# An antibody Fv at the acidic face of a phage protein

The starting design was an antibody Fv set against a phage protein from Gammaproteobacteria. All structures and effects on binding described here were computed, and none was measured.

Target: MTDQQDDFMTEETLIETVKNQIEDGSPVAVKETLMRLVMTGNPREDAIEMMACALAVEVFDVMKNGAEFNQKRYKENLESLPDMSFMGDE

Starting design: VH: EVQLVESGGGLVQPGRSLRLSCAASGFTVSDSSMHWVRQVPGKGLEWVSGIERLTRYTGYVKSVKGRFTISRDNAKNSLYLQMNSLRAEDTALYYCVKLEFLLDSSDYSSSWGQGTLVTVSS VL: DIQMTQSPSTLSASVGDRVTITCRASQSISNSLAWYQQKPGKAPKFLIYKASKLQRGTPSRFSGSGDGTEFSLTISSLQPDDFATYYCLEYYIYPLTFGQGTKVEIK

Co-folded model of the target and the binder:
């Protein structure tokens, strides 16, 4: 029997990473997504949490599957918000 | 007021199972990241398991992976730790913990229960 | 997994002393470090998060510093209420890891 997942970034770290991306302005899609979500009626805190979920998809692939961070997928998932279907079932 | 009340501890033989419960009040368990932390009497703190609010990720310390399962029941506003194949080294006081370090809360970013004692002895 | 090495294990001090406790992480944890205080028979009490931010209710004589791998907790003027065991906690990645603890005792 193989072990299950070993490591994963905490929720606090994911949220802080998104906040740093917003402050840095990189990738551009993060700041653009924040502005769009706030303008369409989502509180800033909720918008950041949704973006942290999009980030989590990439972090999971990197940490569990050894993948490279997929910038294109990250951008596409950010642009889909508030649609969260990229999280999958559950 | 946030309250966390653990139960389900006791004396058991090695290889047996226990299920710890944590009843929460003053907040909704699904709105917070929830954890189990244990402490052997006279020793330090050890994080055991956690379940994330947003990603629903579940994590475990290496020594309990495959034996322990964290879960929550939102209808009962409760957190659980199913502990299978218990070993003497699992003997400890088990705390239920609410951890929130980054959210805008005017009150407590970390709340602990009183603990429930698990003793694993032949 | 991240290892947290806390020192010293025990520290003897008098009321009024300045005390410093350190934690070292085996890899960078940015500023994702918390400090807890624990007295016998009680659950730990949360003091500091993000390495240096005081939790509401933490006395101003407590301060935290550090970033990356080296962190410290300083009590500027030790009070009778401060004799306790102190723990650092990294919350950067799972599994979460506590330091071994530092017991601050009366000299």
């Amino acid at each position: 029997m193989t072990d299950q997942q070993d490591d994963f970034m905490t929720e606090e770290t994911l949220i802080e990473t998104v906040k740093n991306q917003i402050e840095d302005g990189s990738p551009v899609a993060v700041k653009e997504t924040l502005m769009r979500l706030v303008m369409t009626g989502n509180p800033r805190e909720d918008a950041i949490e949704m973006m942290a979920c999009a980030l989590a998809v990439e972090v999971f692939d990197v940490m569990k599957n050894g993948a490279e961070f997929n910038q294109k997928r990250y951008k596409e998932n950010l642009e889909s918000l508030p649609d969260m279907s990229f999280m999958g079932d559950e | 007021e946030v309250q966390l009340v653990e139960s389900g501890g006791g004396l058991v033989q090695p290889g047996r199972s226990l299920r710890l419960s944590c009843a929460a009040s003053g907040f909704t368990v699904s709105d917070s990241s929830m954890h189990w932390v244990r402490q052997v009497p006279g020793k330090g703190l050890e994080w055991v398991s956690g379940i994330e609010r947003l990603t629903r990720y579940t994590g475990y310390v290496k020594s309990v992976k495959g034996r322990f399962t964290i879960s929550r029941d939102n209808a009962k506003n409760s957190l659980y730790l199913q502990m299978n194949s218990l070993r003497a080294e699992d003997t400890a006081l088990y705390y239920c913990v609410k951890l929130e370090f980054l959210l805008d809360s005017s009150d407590y970013s970390s709340s602990w229960g009183q603990g429930t004692l698990v003793t694993v002895s032949s | 997994d991240i290892q947290m090495t806390q020192s010293p294990s025990t520290l003897s001090a008098s009321v009024g002393d300045r005390v410093t406790i350190t934690c070292r992480a085996s890899q960078s944890i940015s500023n994702s470090l918390a400090w807890y205080q624990q007295k016998p028979g009680k659950a730990p009490k949360f003091l500091i998060y993000k390495a240096s931010k005081l939790q509401r209710g933490t006395p101003s004589r407590f301060s935290g510093s550090g970033d990356g791998t080296e962190f410290s907790l300083t009590i500027s003027s030790l009070q009778p209420d401060d004799f306790a065991t102190y723990y650092c906690l990294e919350y950067y990645i799972y599994p979460l890891t506590f330091g071994q603890g530092t017991k601050v005792e009366i000299k």

Each chain is numbered sequentially. Binder residues are marked heavy or light, and unmarked residues belong to the target.

Light CDR-L3 lay along a target loop, pairing backbones with Phe8 and Thr10. Heavy Ser33 and CDR-H2 gathered around Glu11 in the adjoining helix, while heavy Thr55 and Tyr57 rested on Phe8. Salt bridges joined heavy Arg53 to Glu11 and Glu49, heavy Lys65 to Asp6, and light Lys50 to Glu16. This design served as the first lead.

## The CDR3 loops and CDR-H1

The first candidate, light Y94K, ranked level with the start. Lysine gave up the tyrosine's packing on Thr10 but kept the backbone hydrogen bond to Phe8, suggesting that the main chain mattered more than the ring.

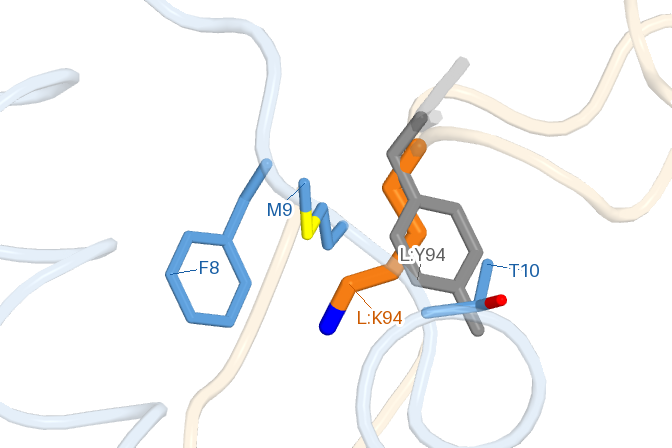
Light Y94K beside target Phe8, Met9 and Thr10, with the old side chain gray, the new one orange and the target blue. Only one of the repeated predictions is pictured each time, with dashes for its possible hydrogen bonds; the description keeps to bonds found in a majority of the models.

Heavy L102G/L103Y with light Y92L was predicted to be harmless but no help. Heavy Tyr103 reached Ile15 and Lys19, whereas the leucine had only grazed Glu45 and Glu49, and heavy Gly102 remained peripheral. Light Leu92 preserved the contacts with Thr10 and Thr13. Heavy Ser33 lost its bond to Glu11, perhaps offsetting the gains.

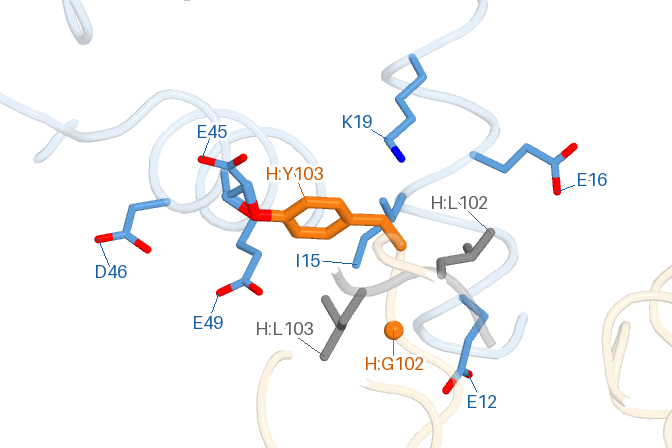
Heavy L102G/L103Y near target Glu12, Ile15, Lys19 and Glu49.

Heavy S33L/L102I ranked worse. The Fv adopted another pose, with heavy Leu33 against Met35 and heavy Ile102 brushing Val38 and Arg44. Leucine cannot replace the serine's hydrogen bond to Glu11, and its bulk may have displaced the Fv, though neither swap was tested alone.

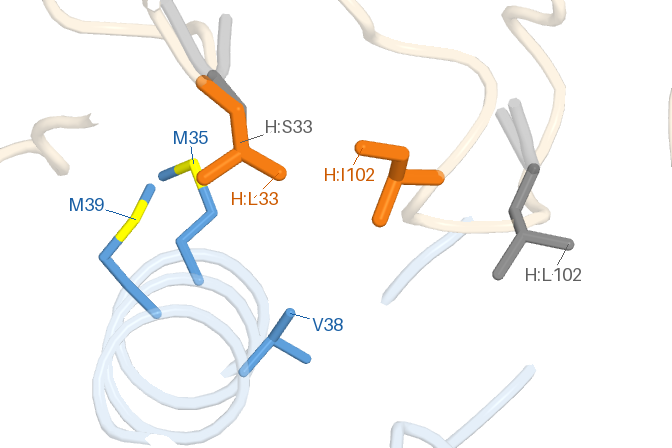
Heavy S33L/L102I near target Met35, Val38 and Met39, with the old binder laid onto the new pose.

## CDR-H2 beside Phe8

With heavy T55I/L102V, predicted affinity was essentially unchanged. Heavy Ile55 extended the threonine's contact with Phe8 to a nonpolar patch of Leu14, Cys53 and Ala56, while heavy Val102 stayed marginal. Heavy Ser33 and Arg53 lost hydrogen bonds to Glu11, which may have cancelled the extra packing.

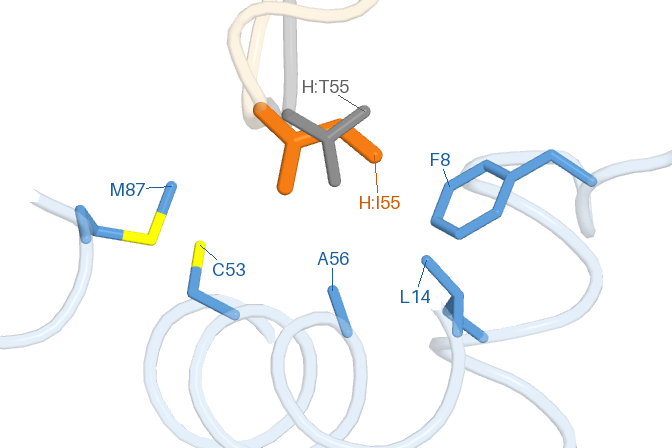
Heavy T55I among target Phe8, Leu14, Cys53 and Ala56.

Heavy T55S was expected to reduce affinity sharply, and no reliable pose emerged. Serine lacks threonine's methyl group. Since isoleucine had been tolerated, this position probably needed nonpolar bulk against Phe8 more than a hydroxyl.

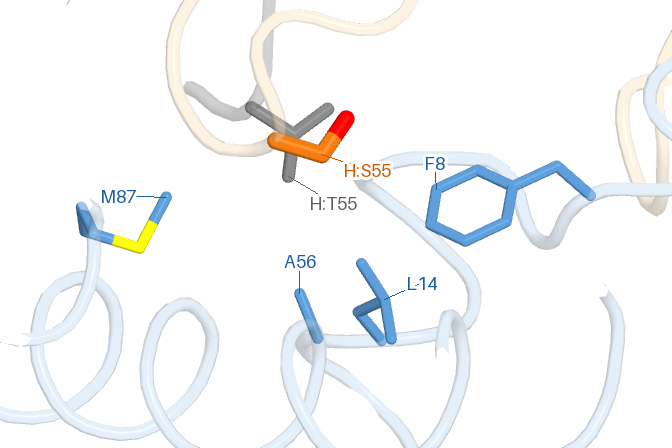
Heavy T55S with target Phe8, Leu14, Ala56 and Met87.

## Around Thr10 and Glu11

Light I93A was predicted to be neutral. Isoleucine had packed on Asp7 and Phe8, and alanine merely skimmed the loop, so that packing appeared dispensable.

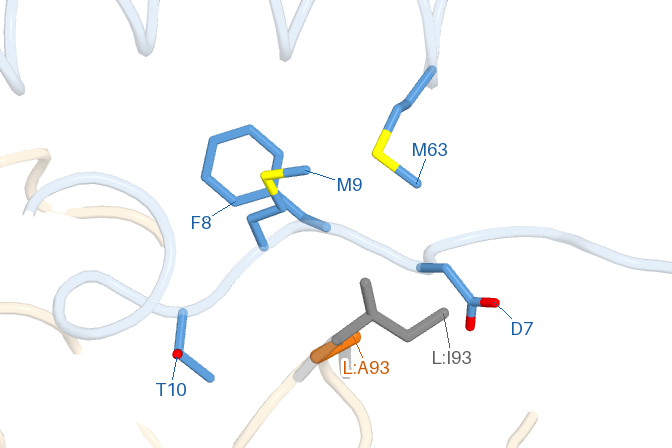
Light I93A beside target Asp7, Phe8, Met9 and Thr10.

Light Y92P/Y94F ranked far worse, and the Fv could not be placed with confidence. Both tyrosines had paired their backbones with the target loop. Proline restricts the main chain and has no amide hydrogen, making it the likelier culprit, particularly as light position 94 had accepted lysine.

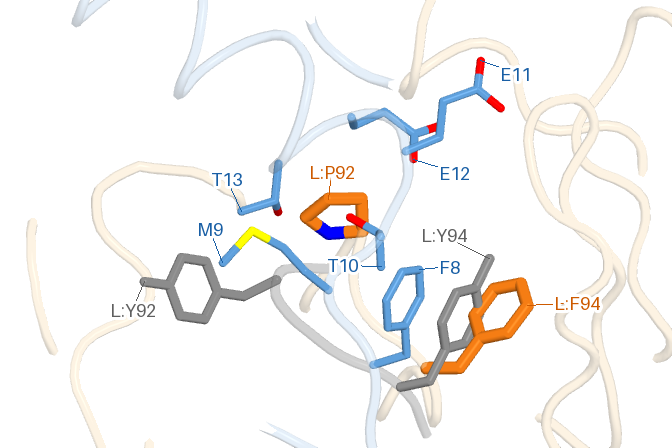
Light Y92P/Y94F laid onto the earlier pose, along target Phe8 to Thr13.

Heavy L54I with light Y91H ranked better and became the current lead. Heavy Ile54 retained the leucine's backbone bond to Glu11 and its packing on Glu11 and Glu49. Light His91 kept the backbone bond to Thr10 but no longer packed on Glu12, and heavy Arg53 lost its salt bridge to Glu11. These contacts did not explain the gain or assign it to either swap.

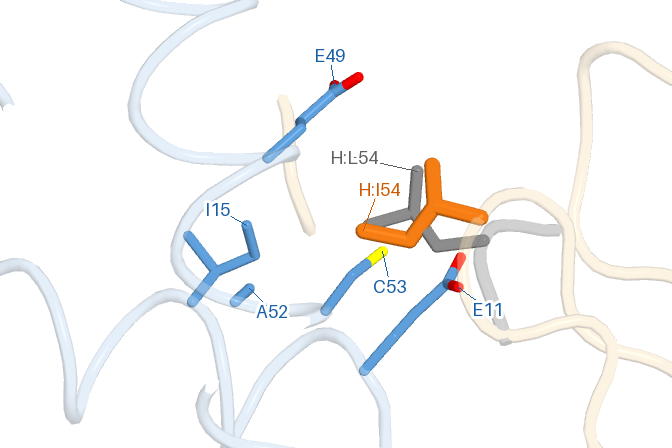
Heavy L54I among target Glu11, Ile15, Glu49 and Cys53.

The next candidate, heavy S33T/L103V with light Y92F, was expected to enhance affinity, and all three swaps were carried forward. Threonine preserved the serine's hydrogen bond to Glu11. Light Phe92 held Thr10 and Thr13 as tyrosine had, and heavy Val103 just reached Glu45, where leucine had lacked a steady contact. Light Lys50 lost its salt bridge to Glu16. With so little added, the source of the benefit was unclear.

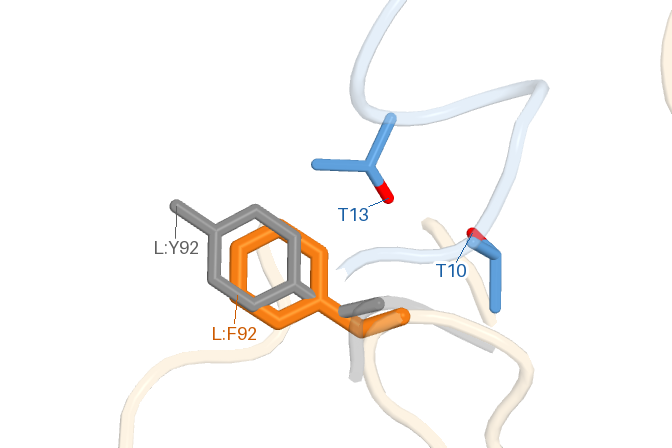
Light Y92F beside target Thr10 and Thr13.

## CDR-H2 and its light-chain neighbours

Heavy E52N/R56K was predicted to be harmful. Heavy Glu52 had sat near the like charges of Glu11 and Glu12, yet it packed on Thr10 and Glu11 and bonded to the Glu11 backbone. Asparagine bonded to the Met9 backbone instead, and heavy Arg53 and Ile54 lost their backbone bonds to Glu11. Neither residue at heavy position 56 made steady contact, so the glutamate had probably been organizing the loop despite its charge.

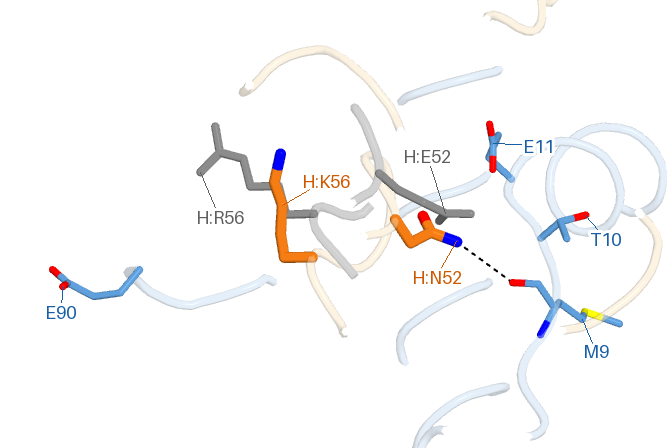
Heavy E52N/R56K with target Met9, Thr10, Glu11 and Glu90.

Light I93F ranked alongside the current lead. The ring exchanged packing on Asp7 for Met9 and Met63, plausible partners for an aromatic group, while heavy Arg53 lost its backbone bond to Glu11. Neither shrinking nor enlarging this side chain had mattered much.

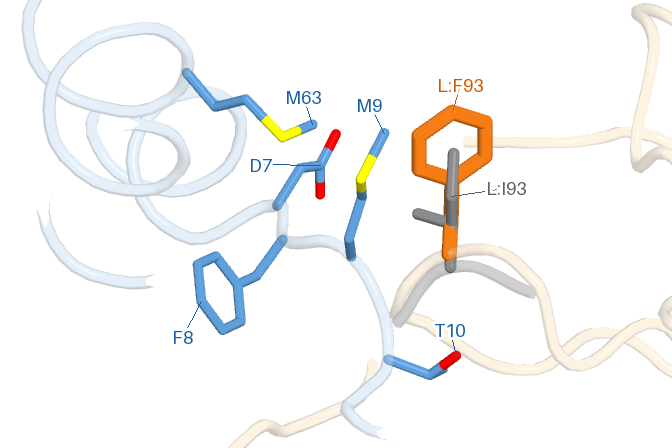
Light I93F near target Asp7, Met9 and Met63.

Heavy I54N was predicted to be very harmful, leaving no dependable pose. Isoleucine had nestled among Glu11, Ile15 and Glu49. A polar amide probably suited neither Ile15 nor the nonpolar stems of those glutamates.

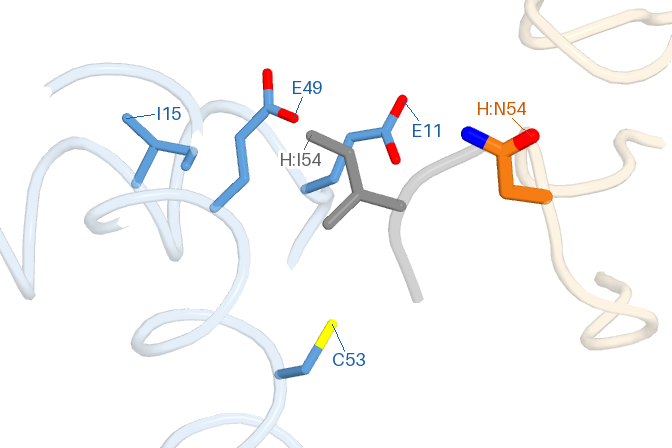
Heavy I54N laid onto the earlier pose, with target Glu11, Ile15 and Glu49.

Heavy I54F with light F92Y ranked far below the current lead, also without a convincing pose. Tyrosine at light position 92 had bonded to Thr10 and Thr13 in earlier designs, so suspicion fell on heavy Phe54, whose ring may have been too large for the isoleucine's niche.

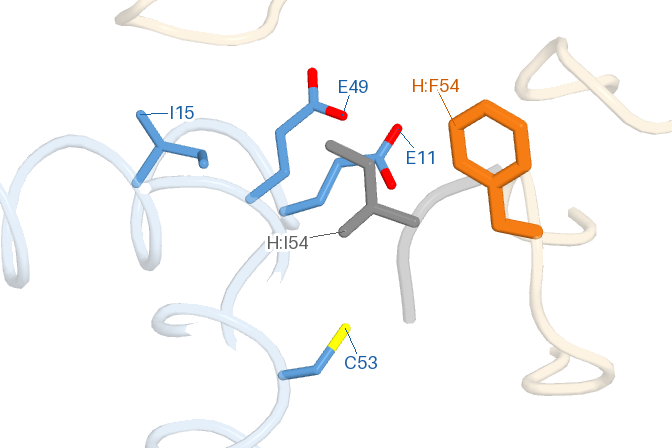
Heavy I54F laid onto the earlier pose, with target Glu11, Ile15 and Cys53.

For heavy I54E, a large drop in affinity was expected, and placement was again uncertain. The swap would have replaced nonpolar packing with a negative charge between Glu11 and Glu49, where repulsion was likely.

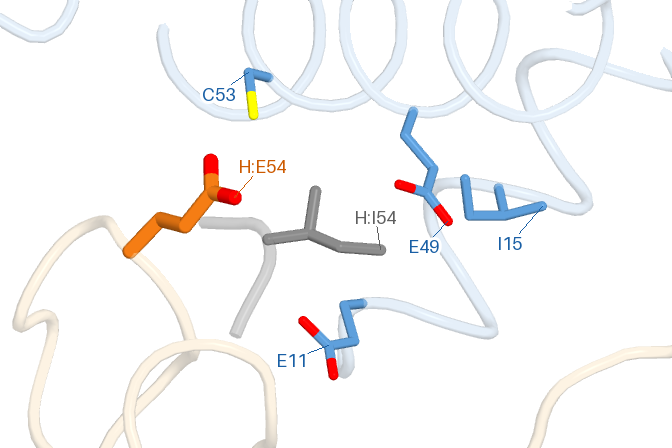
Heavy I54E laid onto the earlier pose, between target Glu11 and Glu49.

## The flanks of the CDR3 loops

Heavy L99Y was predicted to be helpful and entered the current lead. Neither leucine nor tyrosine touched the target steadily. However, heavy Phe101 and Val103 gained packing on Ile15, as did heavy Thr55 on Phe8, while heavy Leu102 left Glu12 and light-chain bonds to Asp7 and Thr13 disappeared. Tyrosine may have acted indirectly by reshaping CDR-H3.

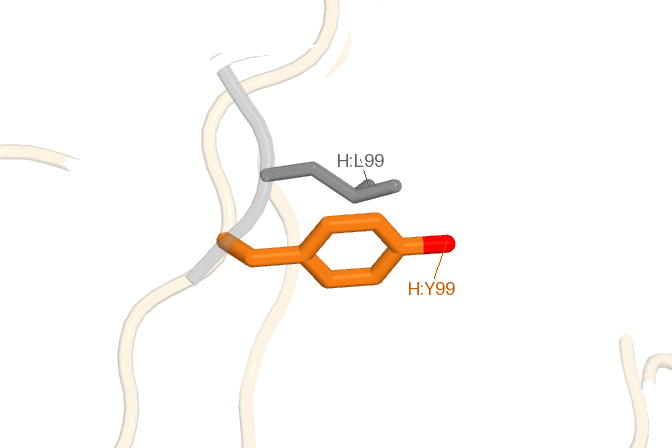
Heavy L99Y, with no target residue close enough to be drawn.

Heavy S110D left the ranking about the same. Neither side chain made steady contact, so the added charge was probably too remote from the acidic surface to matter.

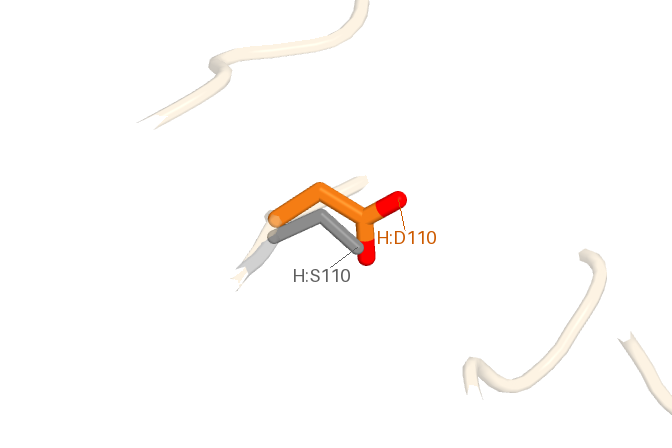
Heavy S110D, with no target residue near enough to show.

Light I93V/P95V ranked far worse and yielded no trustworthy pose. Light Ile93 had packed on Asp7 and Met63, while light Pro95 only grazed Asp7. Because light position 93 had tolerated alanine and phenylalanine, the likelier cause was loss of the proline, which may have shaped CDR-L3 for backbone pairing.

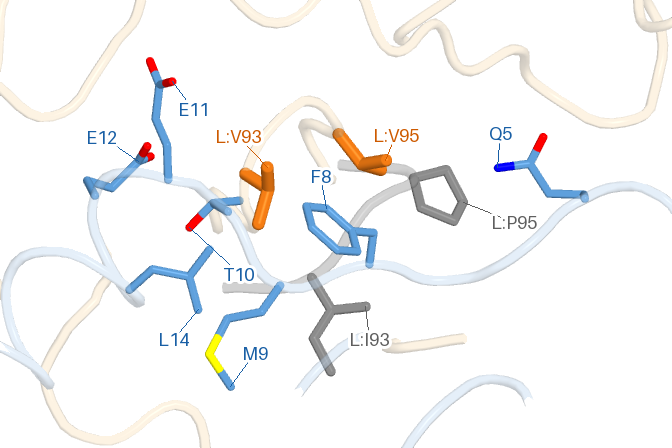
Light I93V/P95V laid onto the earlier pose, near target Phe8, Met9 and Thr10.

## The complex and the target's preferences

The best design carried heavy S33T/L54I/L99Y/L103V and light Y91H/Y92F. It ranked far better than the start, and its interface was predicted with confidence.

Final design: VH: EVQLVESGGGLVQPGRSLRLSCAASGFTVSDSTMHWVRQVPGKGLEWVSGIERITRYTGYVKSVKGRFTISRDNAKNSLYLQMNSLRAEDTALYYCVKYEFLVDSSDYSSSWGQGTLVTVSS VL: DIQMTQSPSTLSASVGDRVTITCRASQSISNSLAWYQQKPGKAPKFLIYKASKLQRGTPSRFSGSGDGTEFSLTISSLQPDDFATYYCLEHFIYPLTFGQGTKVEIK

In this model, light His91 hydrogen-bonded to Glu12, and light Lys50 again paired with Glu16. Heavy Val103 packed on Ile15, Glu45, Ile48 and Glu49, and joined heavy Asp104 and Ser106 in bonding to Lys19.

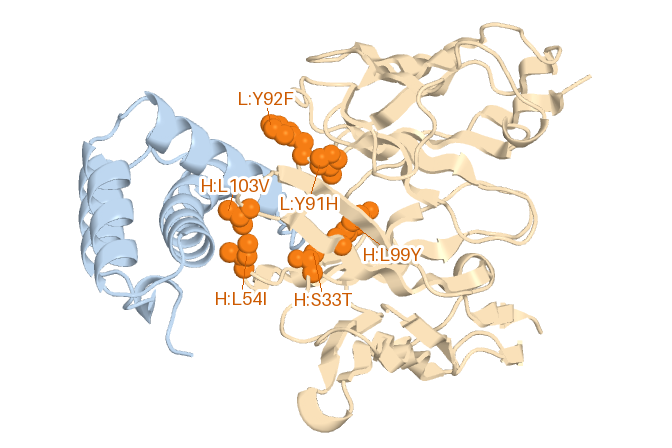
The final complex, with the target pale blue, the binder pale orange and side chains that differ from the start as orange spheres.

The predictions favored a binder that held Glu11 with a small hydroxyl residue at heavy 33, glutamate at heavy 52 and the CDR-H2 backbone, with heavy Arg53 paired to Glu49. Heavy 54 called for a branched aliphatic side chain, and heavy 55 for threonine or isoleucine against Phe8. Tyrosine at heavy 99 helped without direct contact. Light 91, 92 and 94 gripped the target loop largely through their backbones, and side chains at light 92 to 94 had some freedom.

The predictions argued against asparagine or glutamate at heavy 54 and serine at heavy 55. On the less direct evidence of combined swaps, they also disfavored leucine at heavy 33, asparagine at heavy 52, a ring at heavy 54, proline at light 92 and removal of light Pro95.